A binder for this site on a bacterial YciI-related domain-containing protein faces a mixed chemical problem: helices on which aliphatic side chains lie among charged ones, next to a strand with polar backbone groups. Covering the greasy patches also takes water away from their polar neighbours, which then need new partners. Everything said here about binding comes from scoring a predicted interface, so structures and outcomes alike are computed, not measured.

Target sequence: MKYLCQVWFDGAMLEAMTQEEKAELDANSLNYDKDLVDSGHMIVAQALQPPKSAVTVRVRSGELSVTDGPFAETKEALGGFILIKAKDLNEAIRVAAGIPLAKLGAIEVRPVHEFGAK

Starting nanobody: QVQLQESGGGLVQAGGSLRLSCTVSGRTFFNYDIGWFRQAAGKGREFVAAMGIFFGTTYHTDSVKGRFTISKDSAKNTMYLQMNSLKPEDTAVYYCAHVFGASAKLKEFDVDNWGQGTQVTVSS

The two are predicted to dock like this:
């Protein structure tokens, strides 16, 4: 079964980190991605550019609206995603708990809609 | 697979500068780091510099610190190695490398995929 792990972080926390702490988090995150490739859990993982690079697009009554910034203006921001295959939700939670940013932010784990195939 | 193509090598006098480019192509389904290695004649490939993808943290081997700068242009899928104050001992074939983890301790066995290499020659 496929699960989307959405990686959320606090921008203020990131700004407060030293260069050394950022380097350690960078290395640990990529090493865990390698572990997931090696274990066969990894399907795709992409880090996103900061929220200031986002654009929000709406269409209301035929009217296009384009606004700078992310849709949700929250304390936490979406930093990336990891699409995994796991046996069940319990395994997906164990995989998500290993993502280094789980200790500093949050990982939202959501099952993917699938038709008949794993 | 990611494909890597180096360019920008050449002959330069000691004290001069060169900028190497590494253009990244192919499909990327995973996060990765890009590093630079070099190989002098009769030697193994040694780490030069790398950049972490998440925060842009840079790492340099001690002999090039303060002289070489690694940077990226995401719009062009290109990594750069700016080499200043070049010395004859910097003469080598320079390789762009796909790695799972930038650090100051990268070794040849940490590399997943290599470019073709570009020759840098620094004359006295």
């Amino acid at each position: 079964m496929k699960y989307l792990c959405q990686v959320w972080f606090d921008g203020a926390m990131l700004e407060a980190m030293t260069q050394e702490e950022k380097a350690e988090l960078d290395a640990n995150s990529l090493n865990y991605d390698k572990d997931l490739v090696d274990s066969g859990h990894m399907i795709v993982a992409q880090a996103l550019q900061p929220p200031k690079s986002a654009v929000t697009v709406r269409v209301r009554s035929g009217e296009l609206s384009v606004t700078d910034g992310p849709f949700a203006e929250t304390k936490e921001a979406l930093g990336g995603f990891i699409l995994i295959k796991a046996k069940d939700l319990n395994e997906a939670i164990r995989v998500a708990a290993g993502i280094p940013l789980a200790k500093l932010g949050a990982i939202e784990v959501r099952p993917v809609h699938e038709f008949g195939a794993k | 697979q990611v494909q890597l193509q180096e360019s920008g090598g050449g002959l330069v006098q000691a004290g001069g500068s060169l900028r190497l480019s590494c253009t990244v192509s192919g499909r990327t389904f995973f996060n990765y780091d890009i590093g630079w290695f070099r190989q002098a004649a009769g030697k193994g490939r040694e780490f030069v510099a790398a950049m972490g993808i998440f925060f842009g943290t840079t790492y340099h081997t001690d002999s090039v610190k303060g002289r070489f700068t690694i940077s990226k242009d995401s719009a062009k899928n290109t990594m750069y190695l700016q080499m200043n104050s070049l010395k004859p001992e910097d003469t080598a074939v320079y390789y762009c490398a796909h790695v799972f983890g930038a650090s100051a301790k990268l070794k040849e066995f940490d590399v997943d995929n290599w470019g073709q290499g570009t020759q840098v020659t620094v004359s006295s």

Numbering runs sequentially along each chain, with no antibody scheme. At the start, the binder's CDR1 lies along the target strand at V44 to A47, CDR2 meets the helix around target D26, and F100 of CDR3 rests against target K34. Every change is made in the binder, and each round is compared with the reference, the best design so far.

Round 1 changes T to F at position 57, which is predicted to be harmless. This CDR2 threonine touches target A23, and the larger ring also reaches Q19 and K22. However, the backbone of binder F55 loses its hydrogen bond to target D26, which may cancel the benefit of the added packing. The starting design remains the reference.

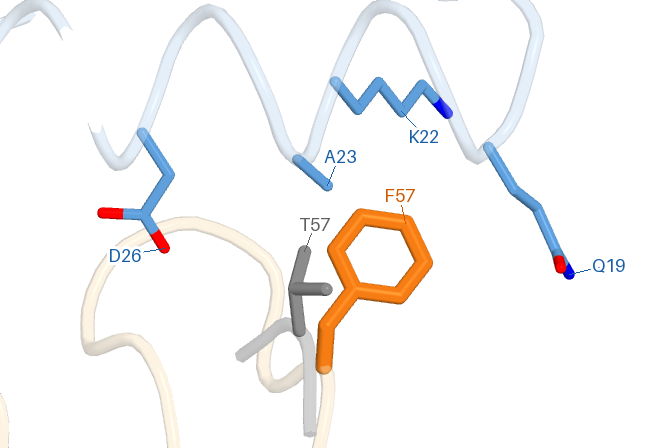
T to F at position 57, with the old side chain gray, the new one orange and target Q19, K22, A23 and D26 blue. These views use one predicted model apiece and draw its polar contacts as dashes; the text counts only contacts that most of the models share.

In round 2, T to S at position 28 leaves the modelled interface about as good as before. This CDR1 residue hydrogen bonds to target Q46 through its backbone, and serine does the same, so the threonine methyl seems to matter little. The change is not kept.

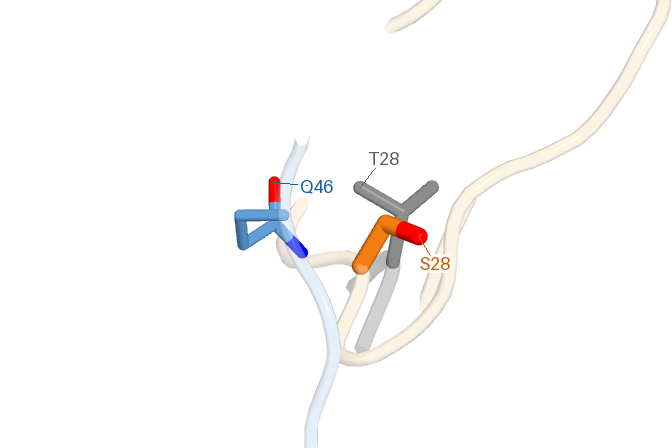
T to S at position 28, beside target Q46.

Round 3 pairs D to S at position 33 with V to T at position 99, and predicted binding is essentially unchanged. Binder D33 sits near the like charge of target D26 but also lies against target L30. Serine removes the charge along with most of that packing, and threonine loses the valine's faint contact with L30. These effects may offset each other, and the reference stands.

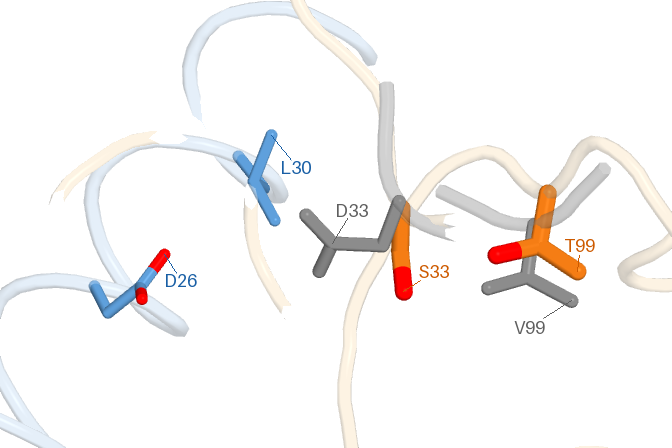
D to S at position 33 and V to T at position 99, with target D26 and L30.

With N to K at position 31 and F to L at position 100 in round 4, the modelled interface deteriorates sharply. In the reference, binder N31 hydrogen bonds to target D33 and the backbone of A45 and A47, tying helix to strand, while binder F100 leans on target K34. The variant cannot be placed reliably and is dropped. Lysine plausibly fits that compact polar network poorly, but neither change is tested alone.

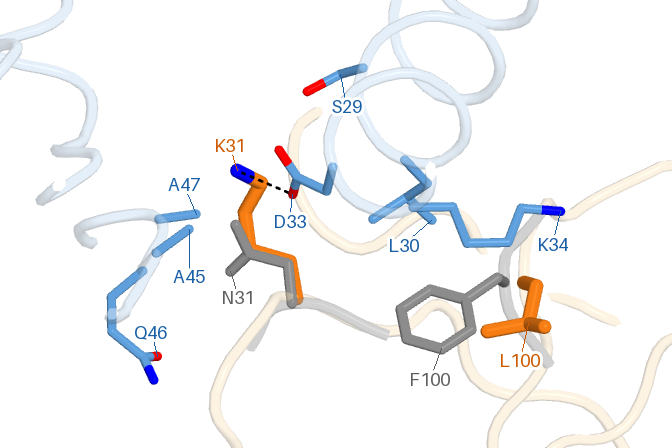
N to K at position 31 and F to L at position 100, with target D33, K34 and A45 to A47.

Round 5 combines F to S at position 55, G to R at position 56 and G to N at position 101, a set predicted to diminish binding greatly. Binder F55 nestles among target L14, K22, L25 and D26, whereas the glycines only graze the target. A small polar serine would probably leave those leucines uncovered, though there is no trustworthy pose to confirm it. The reference is retained.

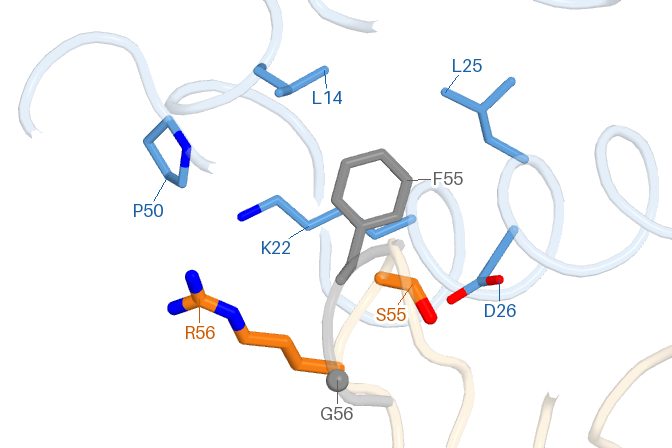
F to S at position 55 and G to R at position 56, overlaid on the reference pose near target L14, K22, L25 and D26.

In round 6, G to S at position 52, F to I at position 55 and V to K at position 99 are together predicted to be very harmful. Binder G52 lies just within reach of target D26, and binder V99 of target L30. Crowding there, or a branched isoleucine fitting badly against the target's leucines, could be responsible, but the variant's placement is too uncertain to tell. Nothing is carried forward.

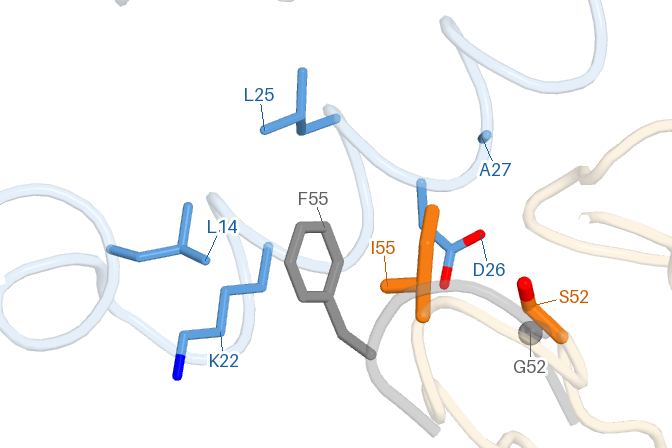
F to I at position 55 and G to S at position 52, overlaid on the reference pose near target L14, L25, D26 and A27.

Round 7 tries N to Y at position 31, G to R at position 52 and F to L at position 55, and the modelled interface deteriorates badly. No dependable pose emerges. Tyrosine is unlikely to reproduce the asparagine's hydrogen bonds, and arginine adds considerable bulk beside target D26, but the loss cannot be assigned to any one of the three. The set is discarded.

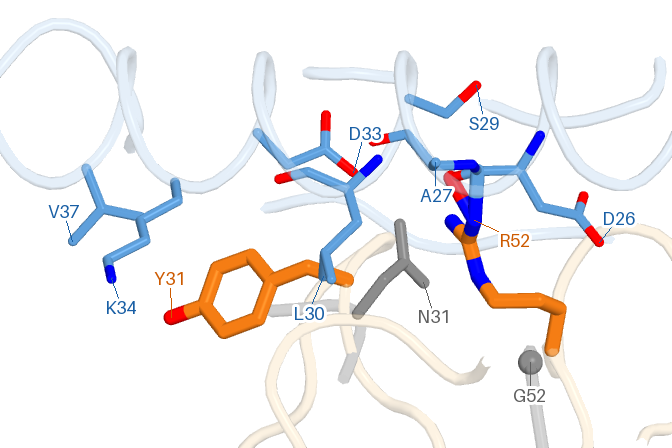
N to Y at position 31 and G to R at position 52, with target D26, A27, L30 and D33.

Round 8 makes a single change, A to D at position 102, which is predicted to boost binding. The CDR3 alanine only brushes target A27, while the aspartate makes a backbone hydrogen bond to target N31. Binder F100 also gains contact with target D33 and V37, although binder F55 lets go of target K22. The benefit may therefore come from how the loop settles more than from the charge itself. This variant becomes the reference.

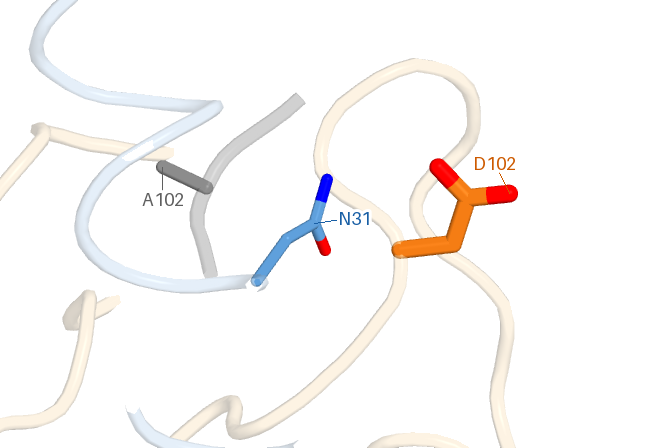
A to D at position 102 beside target N31, with the old binder overlaid on the new pose.

For round 9, F to K at position 29 and F to D at position 100 are jointly predicted to be harmful. Binder K29 keeps the backbone pairing with target A45 but loses the ring's contact with V44. Binder D100 forms a salt bridge with target K34, yet gives up the packing against target L30, D33 and V37. The ion pair apparently does not repay the lost nonpolar contact, and the reference stays.

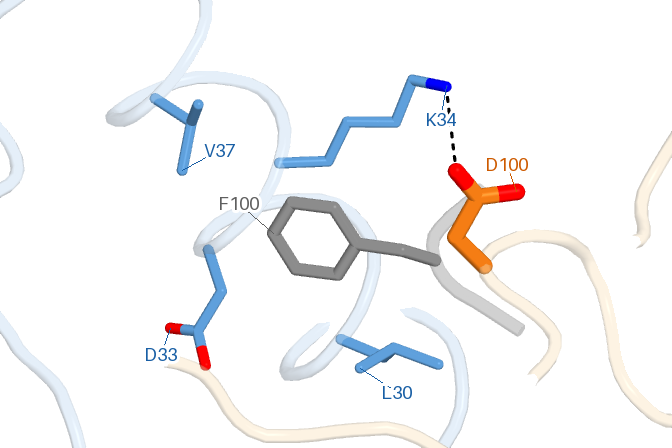
F to D at position 100, with target L30, D33, K34 and V37.

Round 10 takes F to K at position 29 with F to Y at position 30, and the modelled interface improves. The lysine again pairs with the backbone of target A45, and tyrosine covers target V37 and M42 as phenylalanine does. In CDR3, binder D110 gains a salt bridge to target K34, while binder F100 loses target D33 and binder D102 loses its hydrogen bond. The local contacts do not explain the gain. Both changes enter the reference, and the tolerance of lysine here suggests that position 100 is the liability in round 9.

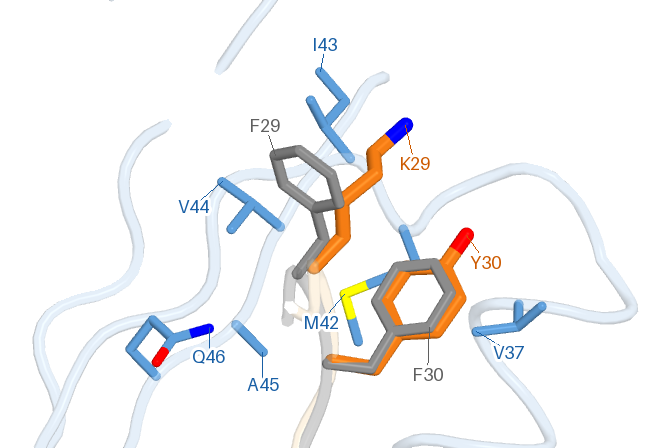
F to Y at position 30 and F to K at position 29, with target V37 and M42 to Q46.

Round 11 brings G to D at position 52, A to P at position 104 and D to E at position 110, which are predicted to diminish binding severely. The variant has no reliable pose and is set aside. An acid at position 52 could repel target D26, proline could distort CDR3 where it skims target A23 and A27, and glutamate could upset the salt bridge to target K34.

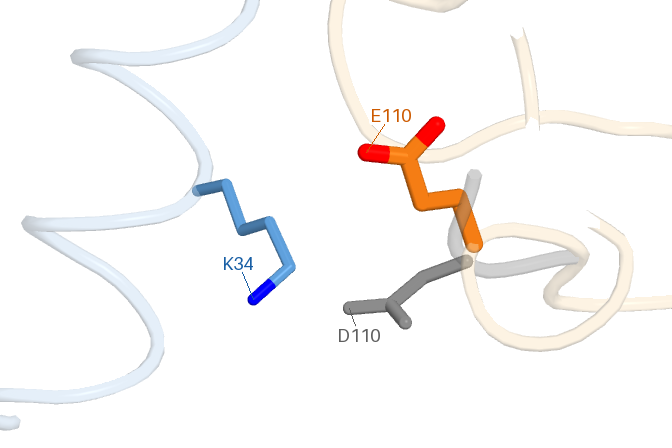
D to E at position 110, overlaid on the reference pose beside target K34.

After D to E at position 33, G to E at position 52 and D to V at position 102 in round 12, the modelled interface deteriorates greatly. Binder D33 is already close to target D26, so two glutamates nearby would plausibly add both repulsion and crowding. Binder D102 has only glancing contacts to lose. With the variant's position unresolved, this remains an inference, and the reference holds.

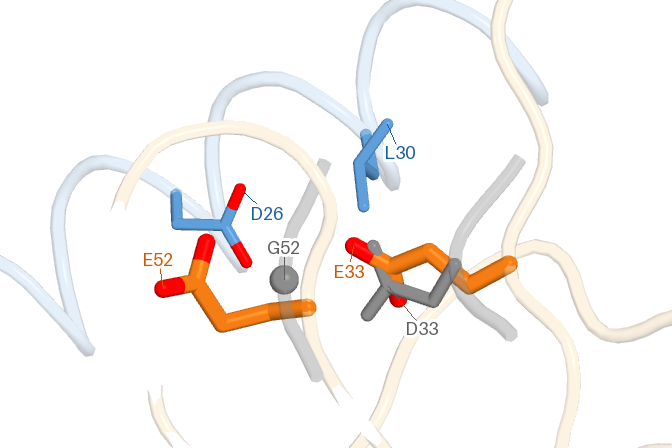
D to E at position 33 and G to E at position 52, with target D26 and L30.

In round 13, F to L at position 54, F to Y at position 100 and D to N at position 102 are predicted to be strongly harmful. Binder L54 holds on to target D26 but loses the ring's contacts with S29, L30 and A47. Binder Y100 keeps target K34 but also leaves L30, and binder F55 and T57 lose backbone hydrogen bonds to target D26. New contacts with target A23 and N31 seem too little to make up for this, and the changes are not adopted.

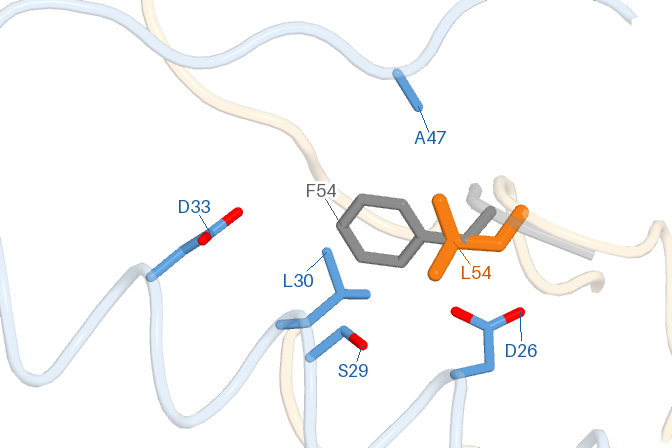
F to L at position 54, with target D26, S29, L30, D33 and A47.

Round 14 alters CDR2 with G to R at position 52, G to K at position 56 and Y to F at position 59, and is predicted to diminish binding markedly. Positive charges might seem suited to target D26, but neither forms a salt bridge with it, and binder T57 loses its hydrogen bonds to that acid. Binder F59 lacks the hydroxyl that bonds to the backbone of target A23, and the bond from binder N31 to target D33 also goes. The added bulk may disturb the polar network, and the reference is unchanged.

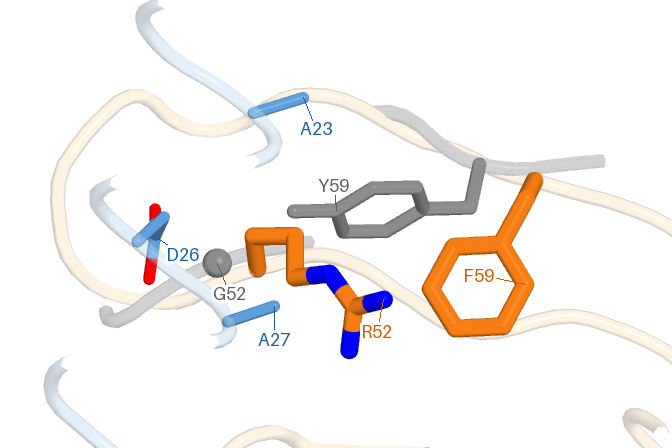
G to R at position 52 and Y to F at position 59, with target A23, D26 and A27.

Round 15 combines F to L at position 55, G to F at position 101 and K to G at position 107, a set predicted to be helpful. Leucine still covers target L14, L25 and D26, and trades target L101 for K22. The new ring rests on target N31, while binder position 107 has no lasting contact before or after. Binder G56 gains a backbone hydrogen bond to target D26, binder D33 is no longer close to that charge, and binder F100 and D102 add packing, though the salt bridge to target K34 is lost. No single change can take the credit, and all three join the reference.

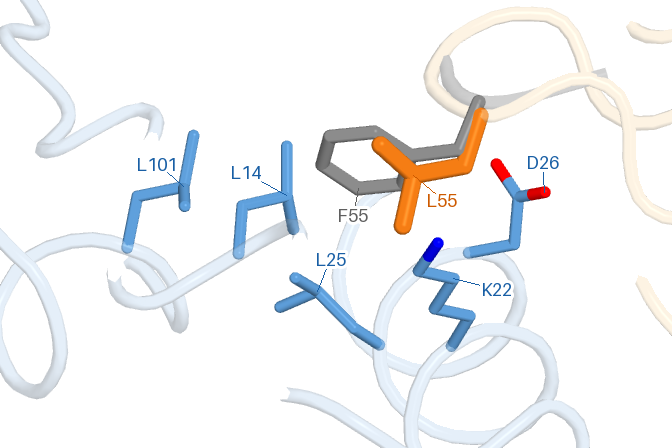
F to L at position 55, with target L14, K22, L25, D26 and L101.

With L to F at position 55, T to F at position 57 and F to I at position 101 in round 16, the modelled interface deteriorates steeply. Binder positions 55 and 57 both stop hydrogen bonding to target D26, and the isoleucine meets target A27 instead of N31. The pose shifts, costing CDR1 contacts with target Q46, M42 and D33. Phenylalanines at 55 and 57 are tolerated in round 1, so the threonine may matter more now that it bonds to D26, or the isoleucine may be at fault. The variant is dropped.

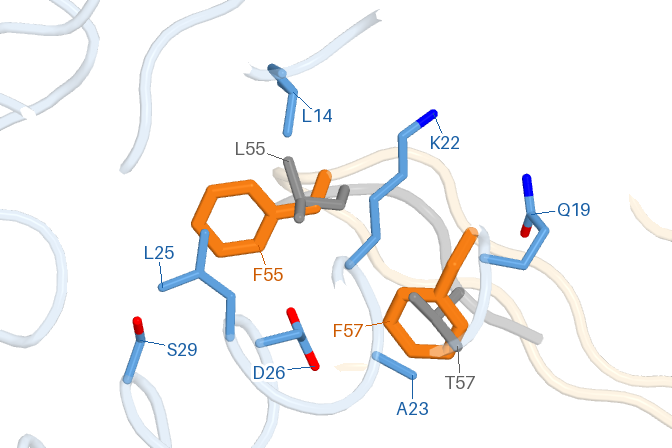
L to F at position 55 and T to F at position 57, with target L14, K22, A23, L25 and D26.

The best design overall is that of round 15, which is predicted to bind far better than the start. It carries F to K at position 29, F to Y at position 30, F to L at position 55, G to F at position 101, A to D at position 102 and K to G at position 107.

Final nanobody: QVQLQESGGGLVQAGGSLRLSCTVSGRTKYNYDIGWFRQAAGKGREFVAAMGIFLGTTYHTDSVKGRFTISKDSAKNTMYLQMNSLKPEDTAVYYCAHVFFDSAKLGEFDVDNWGQGTQVTVSS

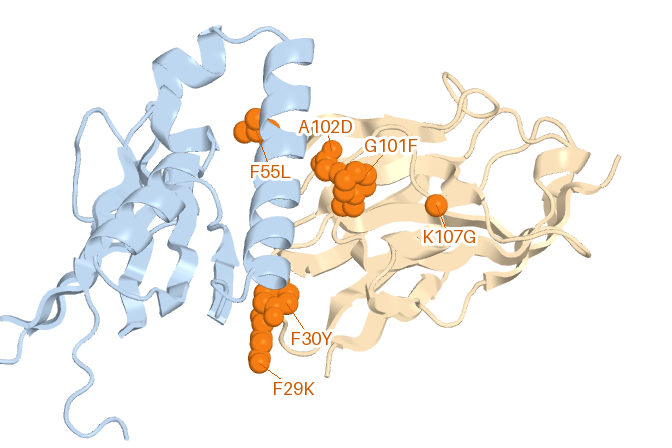
The whole final complex, with the target pale blue, the binder pale orange and side chains that differ from the start as orange spheres.

The predictions favor a binder that surrounds target D26 with neutral hydrogen bond donors and covers the nonpolar surface on either side. CDR2 supplies the donors through the backbone of positions 54 to 57 and the hydroxyl of T57. Phenylalanines at binder positions 54 and 100 share target L30, and a leucine or phenylalanine at 55 covers target L14 and L25. In CDR1, the favored residues are asparagine at 31, bridging target D33 and A47, and an aromatic at 30 against target V37 and M42. Binder positions 28 and 29 hold the strand through their backbone and accept the side chains tried. In CDR3, aspartate at 102 is the only change predicted to help on its own, and phenylalanine at 101 adds packing beside it.

The predictions disfavor designs that replace the binder's glycines at 52 or 56, put a larger residue at 31, or exchange the phenylalanines at 54 or 100, although each of these warnings rests on changes made in combination. Adding an opposite charge near target D26 or K34 does not appear to compensate for lost packing and hydrogen bonds.